# Shaping an antibody against an EfeO-type cupredoxin-like domain

The target is an EfeO-type cupredoxin-like domain-containing protein from Tateyamaria: MQRMMQIGAVLATLTTATAVSAAEHEILILPDAYFPSILYIDDGDTVIFVNLTESDHNIVAKNGKWAVGPIGPNSTHSMVVEKGTQTTFYDADVVSEEDGTFLVEGKMSFGEAPLD

The starting binder is an antibody Fv: VH: QVQLQQSGPRLVRPSQTLSLTCAISGDSIDDDSEYWSWIRQSPSRGLEWLGRTYYDSSWINEYAVSVKSRITVNPDTSRNQFTLQLNSVTPEDTALYYCARIDFKSLLGAFDYWGQGTLVTVSS VL: QSALTQPASVSGSPGQSITISCTGTSSDVGYMNFVTWYQQHPDKAPKVLLYYVSRRPSGVSSRFSGSKSGNTASLTISGLQAEDQADYHCSSLASDGTFVFGGGTKLTVL

Predicted starting complex, target first:
Amino acid sequence: MQRMMQIGAVLATLTTATAVSAAEHEILILPDAYFPSILYIDDGDTVIFVNLTESDHNIVAKNGKWAVGPIGPNSTHSMVVEKGTQTTFYDADVVSEEDGTFLVEGKMSFGEAPLD
Amino acid sequence: QVQLQQSGPRLVRPSQTLSLTCAISGDSIDDDSEYWSWIRQSPSRGLEWLGRTYYDSSWINEYAVSVKSRITVNPDTSRNQFTLQLNSVTPEDTALYYCARIDFKSLLGAFDYWGQGTLVTVSS
Amino acid sequence: QSALTQPASVSGSPGQSITISCTGTSSDVGYMNFVTWYQQHPDKAPKVLLYYVSRRPSGVSSRFSGSKSGNTASLTISGLQAEDQADYHCSSLASDGTFVFGGGTKLTVL
């Protein structure tokens, strides 16, 4: 008379809910360039400017709405990027002596890098 | 050689709209590094930036808080010019009005070319 | 009222040095180095004298120099000449992307 109950193999579904988390990206400041020259980002990511030169550098957005610096030799500075952030920027400390034009341009682009 | 040539009426009655035009030669209004502004000058306030228009994938307008509710700046690419409209003027809007350019590829936020100026009097 | 504070007037004799101040806030002059100085002679449009605090455009005399400390930018004119008699304006890009100007300084050369 004692009844016994049984069973249930419960298949544990592996729900790996991958939380979408902000990524961090580096842009290296070189004497005559940014590396990479185009950085691919997503909304909410962090961009870290890494000064590998022996002098201070200031980075300025094309529209003037953000700027980073001075970033000292071997120092870093971070910014969070959002949809609508100006994605073209210049090195304010690397300009032509003749006419004051920027010699170093960097870009960020929302989305995936091209495969080729 | 970039040149900015202004035109428009010099006398405007209170409550009416002030309208000025800035024609550009030696440059293109839709160059994506260039910002086109209106600035006015009066004895009591000195120079005052009013607003700008510029092209960045689309036309963008930005205005000083002090005039934001009354100002419109319109680009006209077909005529290579831009206009100022300031609504509901009062005698306090009497000023010397300038159009001016910034080329953000150089000179870092400096207004490097200016129109000749238009003295606009707001009076009955 | 102007967003940046300049003295209303300064004066000097030929050969002297004078300094004109431009004081703002941490949201404009103290934000970054987007500070410009203009020279304006009577009945003429302003002309760029210095940009990015201290840089001179081509054709501007080395007698004009600029500096910034905290929220105050300074224009110094050395070796003052009669032709330096003009109005001098400072401007700054603000952190919201707008531009602000000082009230202007009238320089008299005695």

The site combines strand residues such as Val60, Trp66 and Tyr90 with loops carrying Lys62, Gly64, Ala92 and Phe102. Binder residues take the prefix H: (heavy chain) or L: (light chain) and are numbered sequentially along each chain; target residues have no prefix.

All structures and binding effects here are computed, not measured. Each design is compared with the reference, the best binder so far.

## The heavy and light CDR3 loops

Problem: H:Phe104 rests against Lys62. Judge the H:F104Y variant: does predicted binding drop?

Solution: No, it holds steady, and the starting binder remains the reference. Tyrosine also lies against Lys62, so its hydroxyl seems to add little.

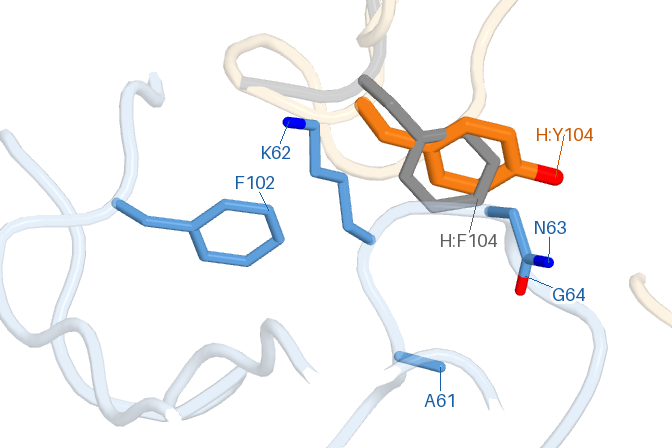
H:F104Y near Lys62 and Phe102, with the old side chain gray, the new one orange and target residues blue. Each close-up shows one of several predicted models, with close polar atoms joined by dashes; some don't hold up in repeat predictions, and the text doesn't count them.

Problem: H:Phe104 contacts Lys62, and H:Leu108 contacts Phe102. What is the expected binding outcome of H:F104L/H:L108A?

Solution: Probably improved binding, making this the reference. H:Leu104 touches Lys62 and Tyr90, while H:Ala108 still reaches Phe102. Light-chain packing extends, though H:Lys105 loses its backbone hydrogen bond to Phe102. Less bulk may let the loops settle differently, but neither swap can be credited alone.

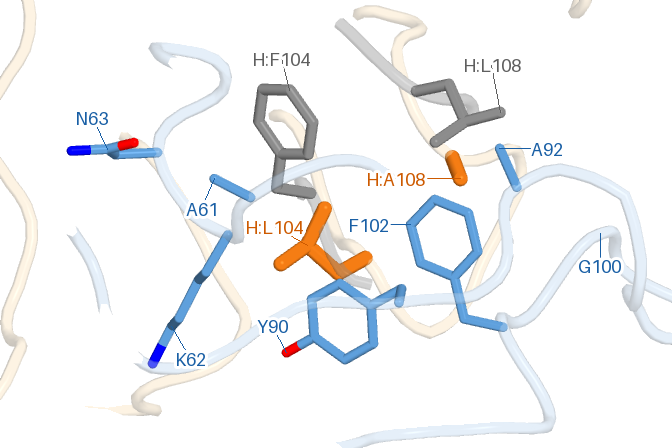
H:F104L/H:L108A with Lys62, Tyr90 and Phe102.

Problem: L:Phe99, in CDR-L3, has no stable target contact. Imagine a binder differing from the reference only by L:F99Y. How would its affinity compare?

Solution: Higher predicted affinity, so the swap is kept. Tyrosine makes no stable contact either. Elsewhere, the H:Lys105 backbone bond returns and H:Asp32 gains a salt bridge to Lys62, while other hydrogen bonds disappear. The effect is presumably indirect; the contacts do not clearly explain it.

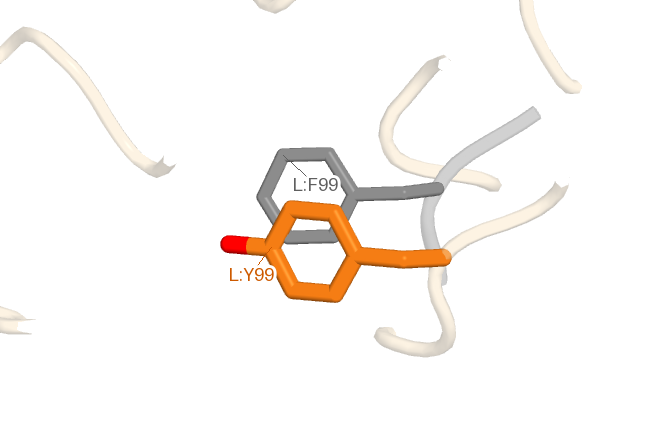
L:F99Y, with no target residue near enough to draw.

## The CDR1 loops and the Lys62 region

Problem: H:Ser33 grazes Lys62, and L:Tyr31 hydrogen-bonds to the Gly64 backbone. Is binding gained or reduced with H:S33W/L:Y31I?

Solution: Sharply reduced in the prediction, so the reference stands. Tryptophan packs against Lys62, but isoleucine makes no lasting contact, and H:Leu107 loses its hold on Ala92 and Val95. Either the added bulk or the missing ring could unsettle the fit.

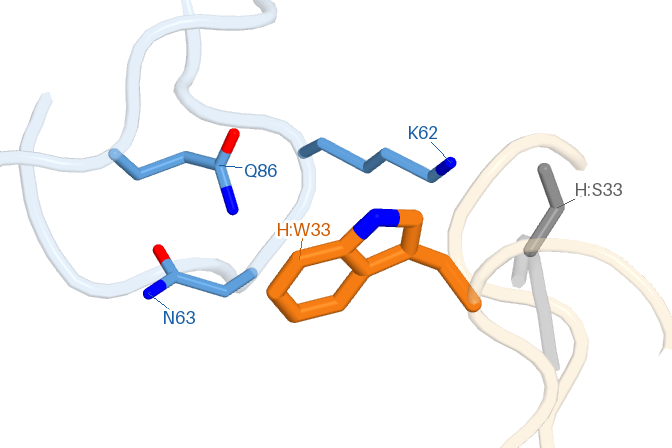
H:S33W beside Lys62, Asn63 and Gln86.

Problem: L:Tyr31 bonds to the backbone of Gly64, which L:Leu93 in CDR-L3 also touches. Judge the L:Y31N/L:L93I variant: does predicted binding drop?

Solution: Yes, it drops, and neither swap is kept. Asparagine loses steady contact, isoleucine only brushes Gly64, and H:Leu107 again loosens. A shorter side chain and an earlier branch may both cover this backbone less well.

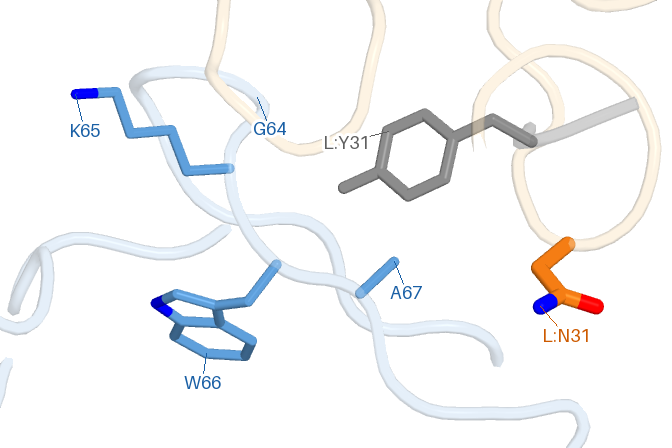
L:Y31N beside Gly64, Lys65, Trp66 and Ala67.

## CDR-H3 and its light-chain neighbors

Problem: H:Leu107 packs against Ala92, Val95, Gly100 and Phe102, while L:Arg55 in CDR-L2 skims Val95. What is the expected binding outcome of H:L107G/L:R55F?

Solution: Probably greatly diminished binding, so the pair is discarded. Glycine keeps a backbone hydrogen bond to Gly100 but loses the leucine's packing. L:Phe55 reaches Val95 and Gly100, which apparently cannot compensate. Glycine may also make the loop more flexible.

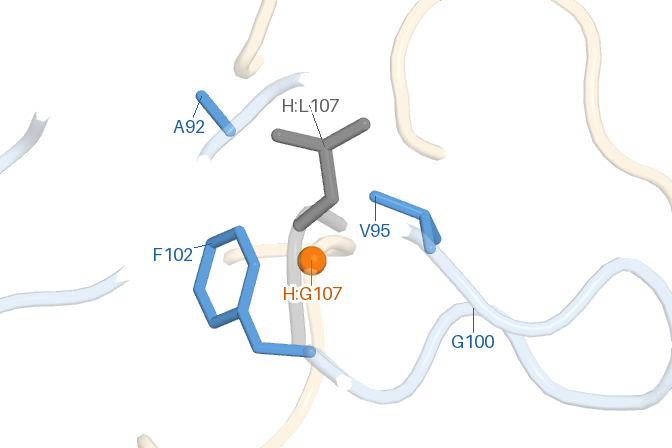
H:L107G with Ala92, Val95, Gly100 and Phe102.

Problem: H:Leu104 now contacts Lys62, and L:Met32 contacts Ala67. Imagine the reference with only H:L104F/L:M32A changed. How would its affinity compare?

Solution: Higher computed affinity, and this design becomes the reference. The restored phenylalanine spans Lys62, Gly64, Tyr90 and Phe102, while alanine scarcely reaches Ala67. H:Ser33 gains a hydrogen bond to Tyr90. The ring may seat better than it does in the starting binder because other side chains have shrunk, though the two swaps are not tested separately.

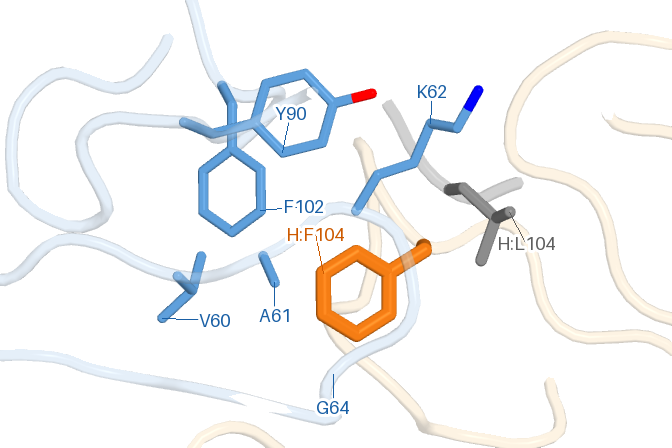
H:L104F among Lys62, Gly64, Tyr90 and Phe102.

Problem: L:Tyr52, in CDR-L2, leans on Ala92. Is binding gained or reduced with L:Y52V?

Solution: Reduced, by prediction, so tyrosine stays. Valine leaves Ala92 and merely grazes Asn58, while H:Asp56 loses its bonds to Lys62 and Gln86. This single swap suggests that the ring's reach helps position the binder.

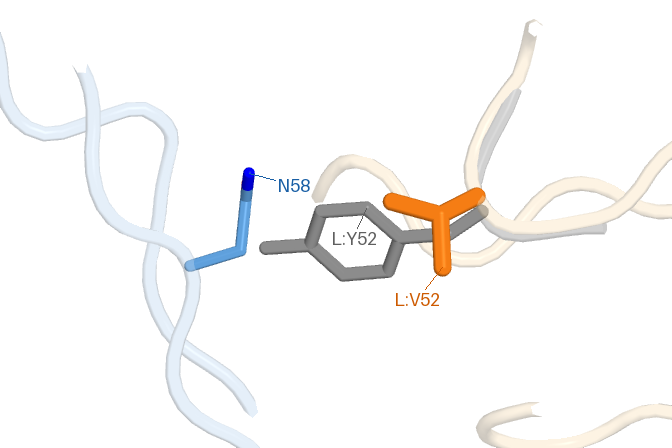
L:Y52V near Asn58, with the old binder overlaid on the new pose.

## The surfaces around Tyr90 and Gly64

Problem: H:Ser33 touches Lys62 and hydrogen-bonds to Tyr90. H:Lys105 lies against Tyr90 and pairs its backbone with that of Phe102. Judge the H:S33M/H:K105R variant: does predicted binding drop?

Solution: Yes, it drops, leaving the reference in place. Methionine contacts Lys62 and Tyr90 without the hydrogen bond; arginine keeps the backbone pairing but leaves Tyr90. A small hydroxyl group may suit H:33 better, although either swap could be responsible.

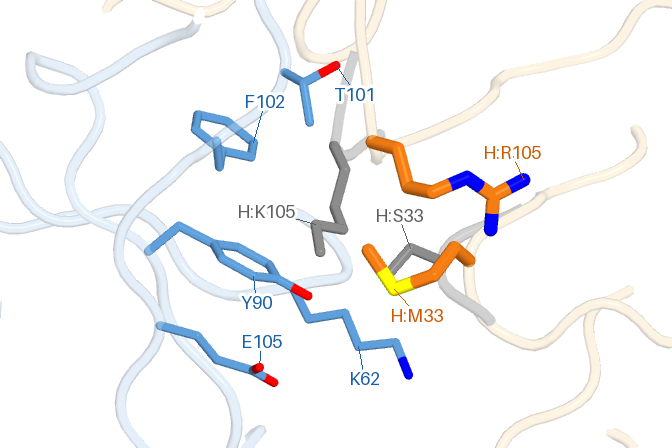
H:S33M/H:K105R with Lys62, Tyr90 and Phe102.

Problem: L:Tyr31 now rests on Trp66 and hydrogen-bonds to the backbone from Gly64 to Trp66. L:Phe34 covers Val60 and Gly64. What is the expected binding outcome of L:Y31W/L:F34V?

Solution: Probably much weaker binding, so both swaps are dropped. Tryptophan packs against Trp66 and Ala67 without those hydrogen bonds, and valine has no stable contact. Uncovering Val60 and Gly64 is a plausible cost, though the larger ring at L:31 may contribute.

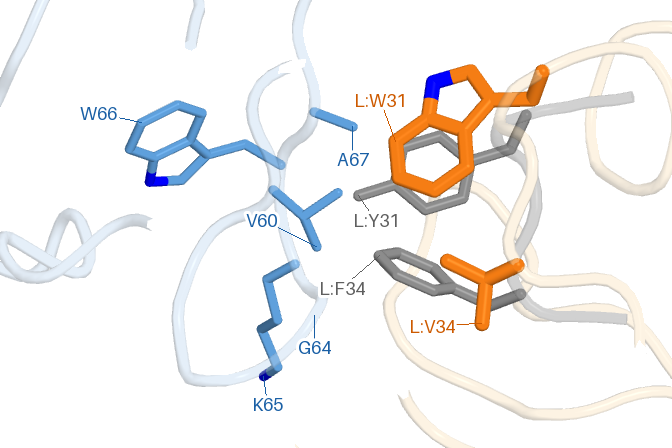
L:Y31W/L:F34V with Val60, Gly64, Trp66 and Ala67.

Problem: H:Lys105 contacts Tyr90 and bonds to the Phe102 backbone. Imagine a binder differing only by H:K105V. How would its affinity compare?

Solution: Comparable modelled affinity, and the reference keeps lysine. Valine preserves the backbone bond and packs against Tyr90 and Phe102, while H:Ala108 loses its Phe102 contact. The positive charge appears dispensable.

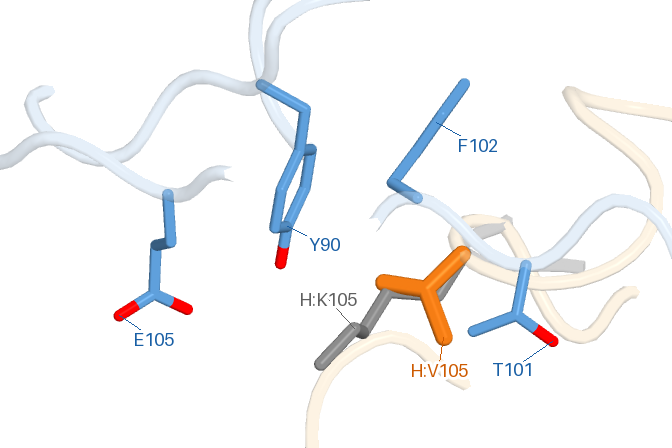
H:K105V near Tyr90, Thr101, Phe102 and Glu105.

Problem: L:Phe34 lies over Val60 and Gly64, and L:Leu93 also meets Gly64. Is binding gained or reduced with L:F34Y/L:L93R?

Solution: Predicted binding is greatly reduced, and the design is set aside. Tyrosine retains only Val60, while arginine still touches Gly64. The H:Ser33 bond to Tyr90 and the H:Asp56 salt bridge to Lys62 disappear. This patch may tolerate polar groups poorly, particularly a positive charge near the target's lysines.

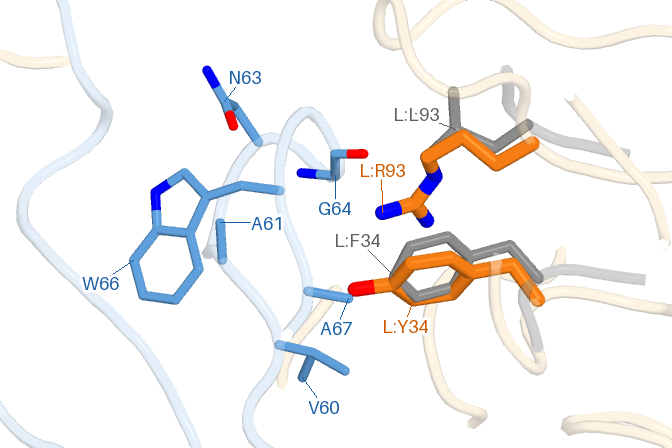
L:F34Y/L:L93R with Val60, Asn63, Gly64 and Trp66.

## Contacts from Ala92 across to Trp66

Problem: H:Phe104 sits among Lys62, Gly64, Tyr90 and Phe102, and L:Arg55 now hydrogen-bonds to the Ala92 backbone. Judge the H:F104S/L:R55K variant: does predicted binding drop?

Solution: Yes, it drops steeply, so the reference holds. Serine keeps only Lys62, and lysine brushes Ala92 without bonding. Lost hydrophobic packing and the lost arginine bond may both matter.

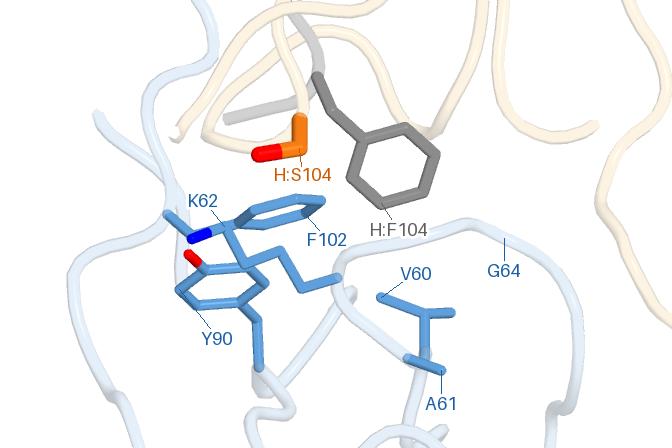
H:F104S among Lys62, Gly64, Tyr90 and Phe102.

Problem: H:Lys105 engages Tyr90 and the Phe102 backbone, while L:Tyr52 contacts Ala92. What is the expected binding outcome of H:K105W/L:Y52T?

Solution: Probably severely diminished binding, and neither swap carries forward. Tryptophan spreads over Tyr90, Thr101, Phe102 and Glu105 but loses the backbone bond, and threonine hardly reaches Ala92. As with valine, shortening L:52 likely hurts, and the bulky tryptophan may displace CDR-H3.

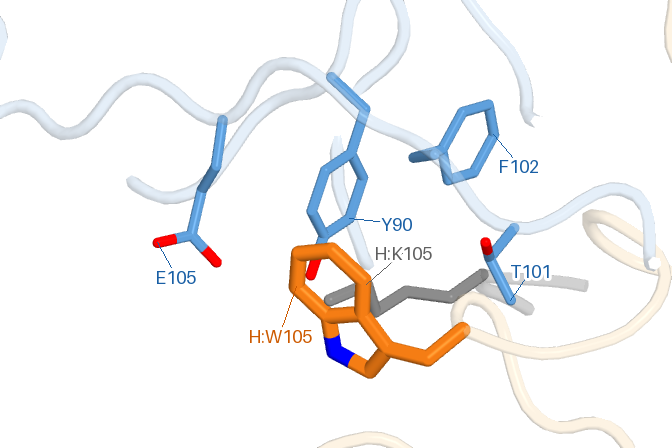
H:K105W beside Tyr90, Thr101, Phe102 and Glu105.

Problem: L:Tyr31 packs against Trp66 and bonds to the Gly64, Lys65 and Trp66 backbone. Imagine the reference with only L:Y31F. How would its affinity compare?

Solution: Roughly unchanged predicted affinity, so tyrosine stays. Phenylalanine gives up the hydrogen bonds but packs against Lys65 and Trp66. A ring of this size may matter more than the hydroxyl. That fits the poorer isoleucine, asparagine and tryptophan designs, although each includes a second swap.

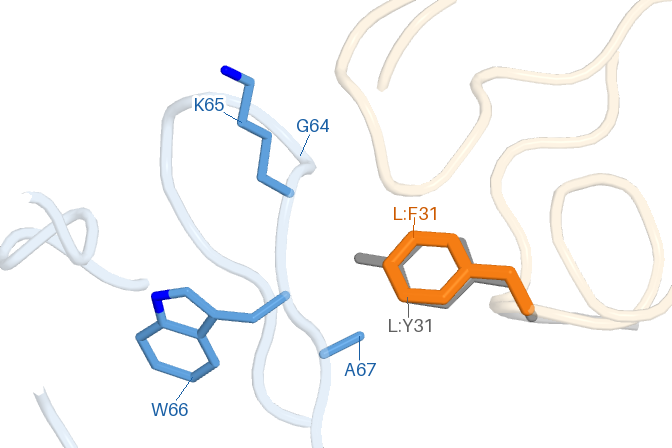
L:Y31F beside Gly64, Lys65, Trp66 and Ala67.

## The whole interface

The best design comes from the H:L104F/L:M32A step: VH: QVQLQQSGPRLVRPSQTLSLTCAISGDSIDDDSEYWSWIRQSPSRGLEWLGRTYYDSSWINEYAVSVKSRITVNPDTSRNQFTLQLNSVTPEDTALYYCARIDFKSLAGAFDYWGQGTLVTVSS VL: QSALTQPASVSGSPGQSITISCTGTSSDVGYANFVTWYQQHPDKAPKVLLYYVSRRPSGVSSRFSGSKSGNTASLTISGLQAEDQADYHCSSLASDGTYVFGGGTKLTVL

Its predicted binding is far better than that of the starting binder, and its interface is modelled with confidence. Because H:104 returns to phenylalanine, the net change is H:L108A/L:M32A/L:F99Y.

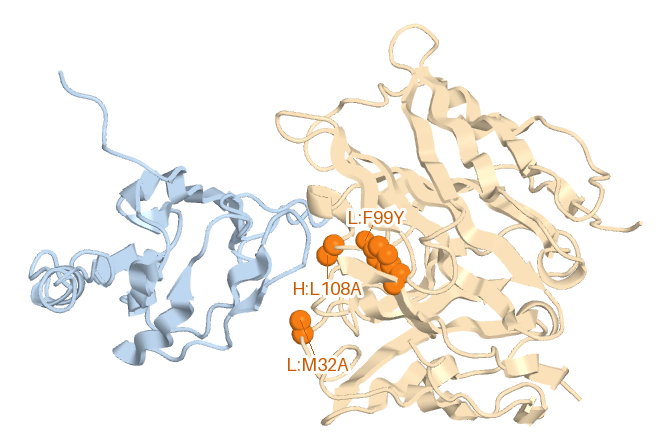
The final complex, with the target pale blue, the binder pale orange and the side chains changed by H:L108A/L:M32A/L:F99Y as orange spheres.

The predictions favor an interface carried by aromatic rings: H:Phe104 between Lys62, Tyr90 and Phe102, L:Phe34 over Val60 and Gly64, L:Tyr52 against Ala92, and tyrosine or phenylalanine at L:31 beside Trp66. They also favor keeping leucine at H:107 and L:93, serine at H:33 and arginine at L:55, along with small side chains at H:108 and L:32, though this evidence comes from paired swaps. Tyrosine at L:99 helps without a steady contact.

H:105 accepts lysine or valine, both of which preserve the backbone bond to Phe102. H:Asp32 and H:Asp56 pair with Lys62, and H:Glu62 with Lys65, but no swap tests these charges. The predictions argue against shortening L:52 and, less directly, against stripping the hydrophobic side chains from H:104, H:107 or L:34, adding bulk at H:33, or placing polar or positive groups at L:34 and L:93.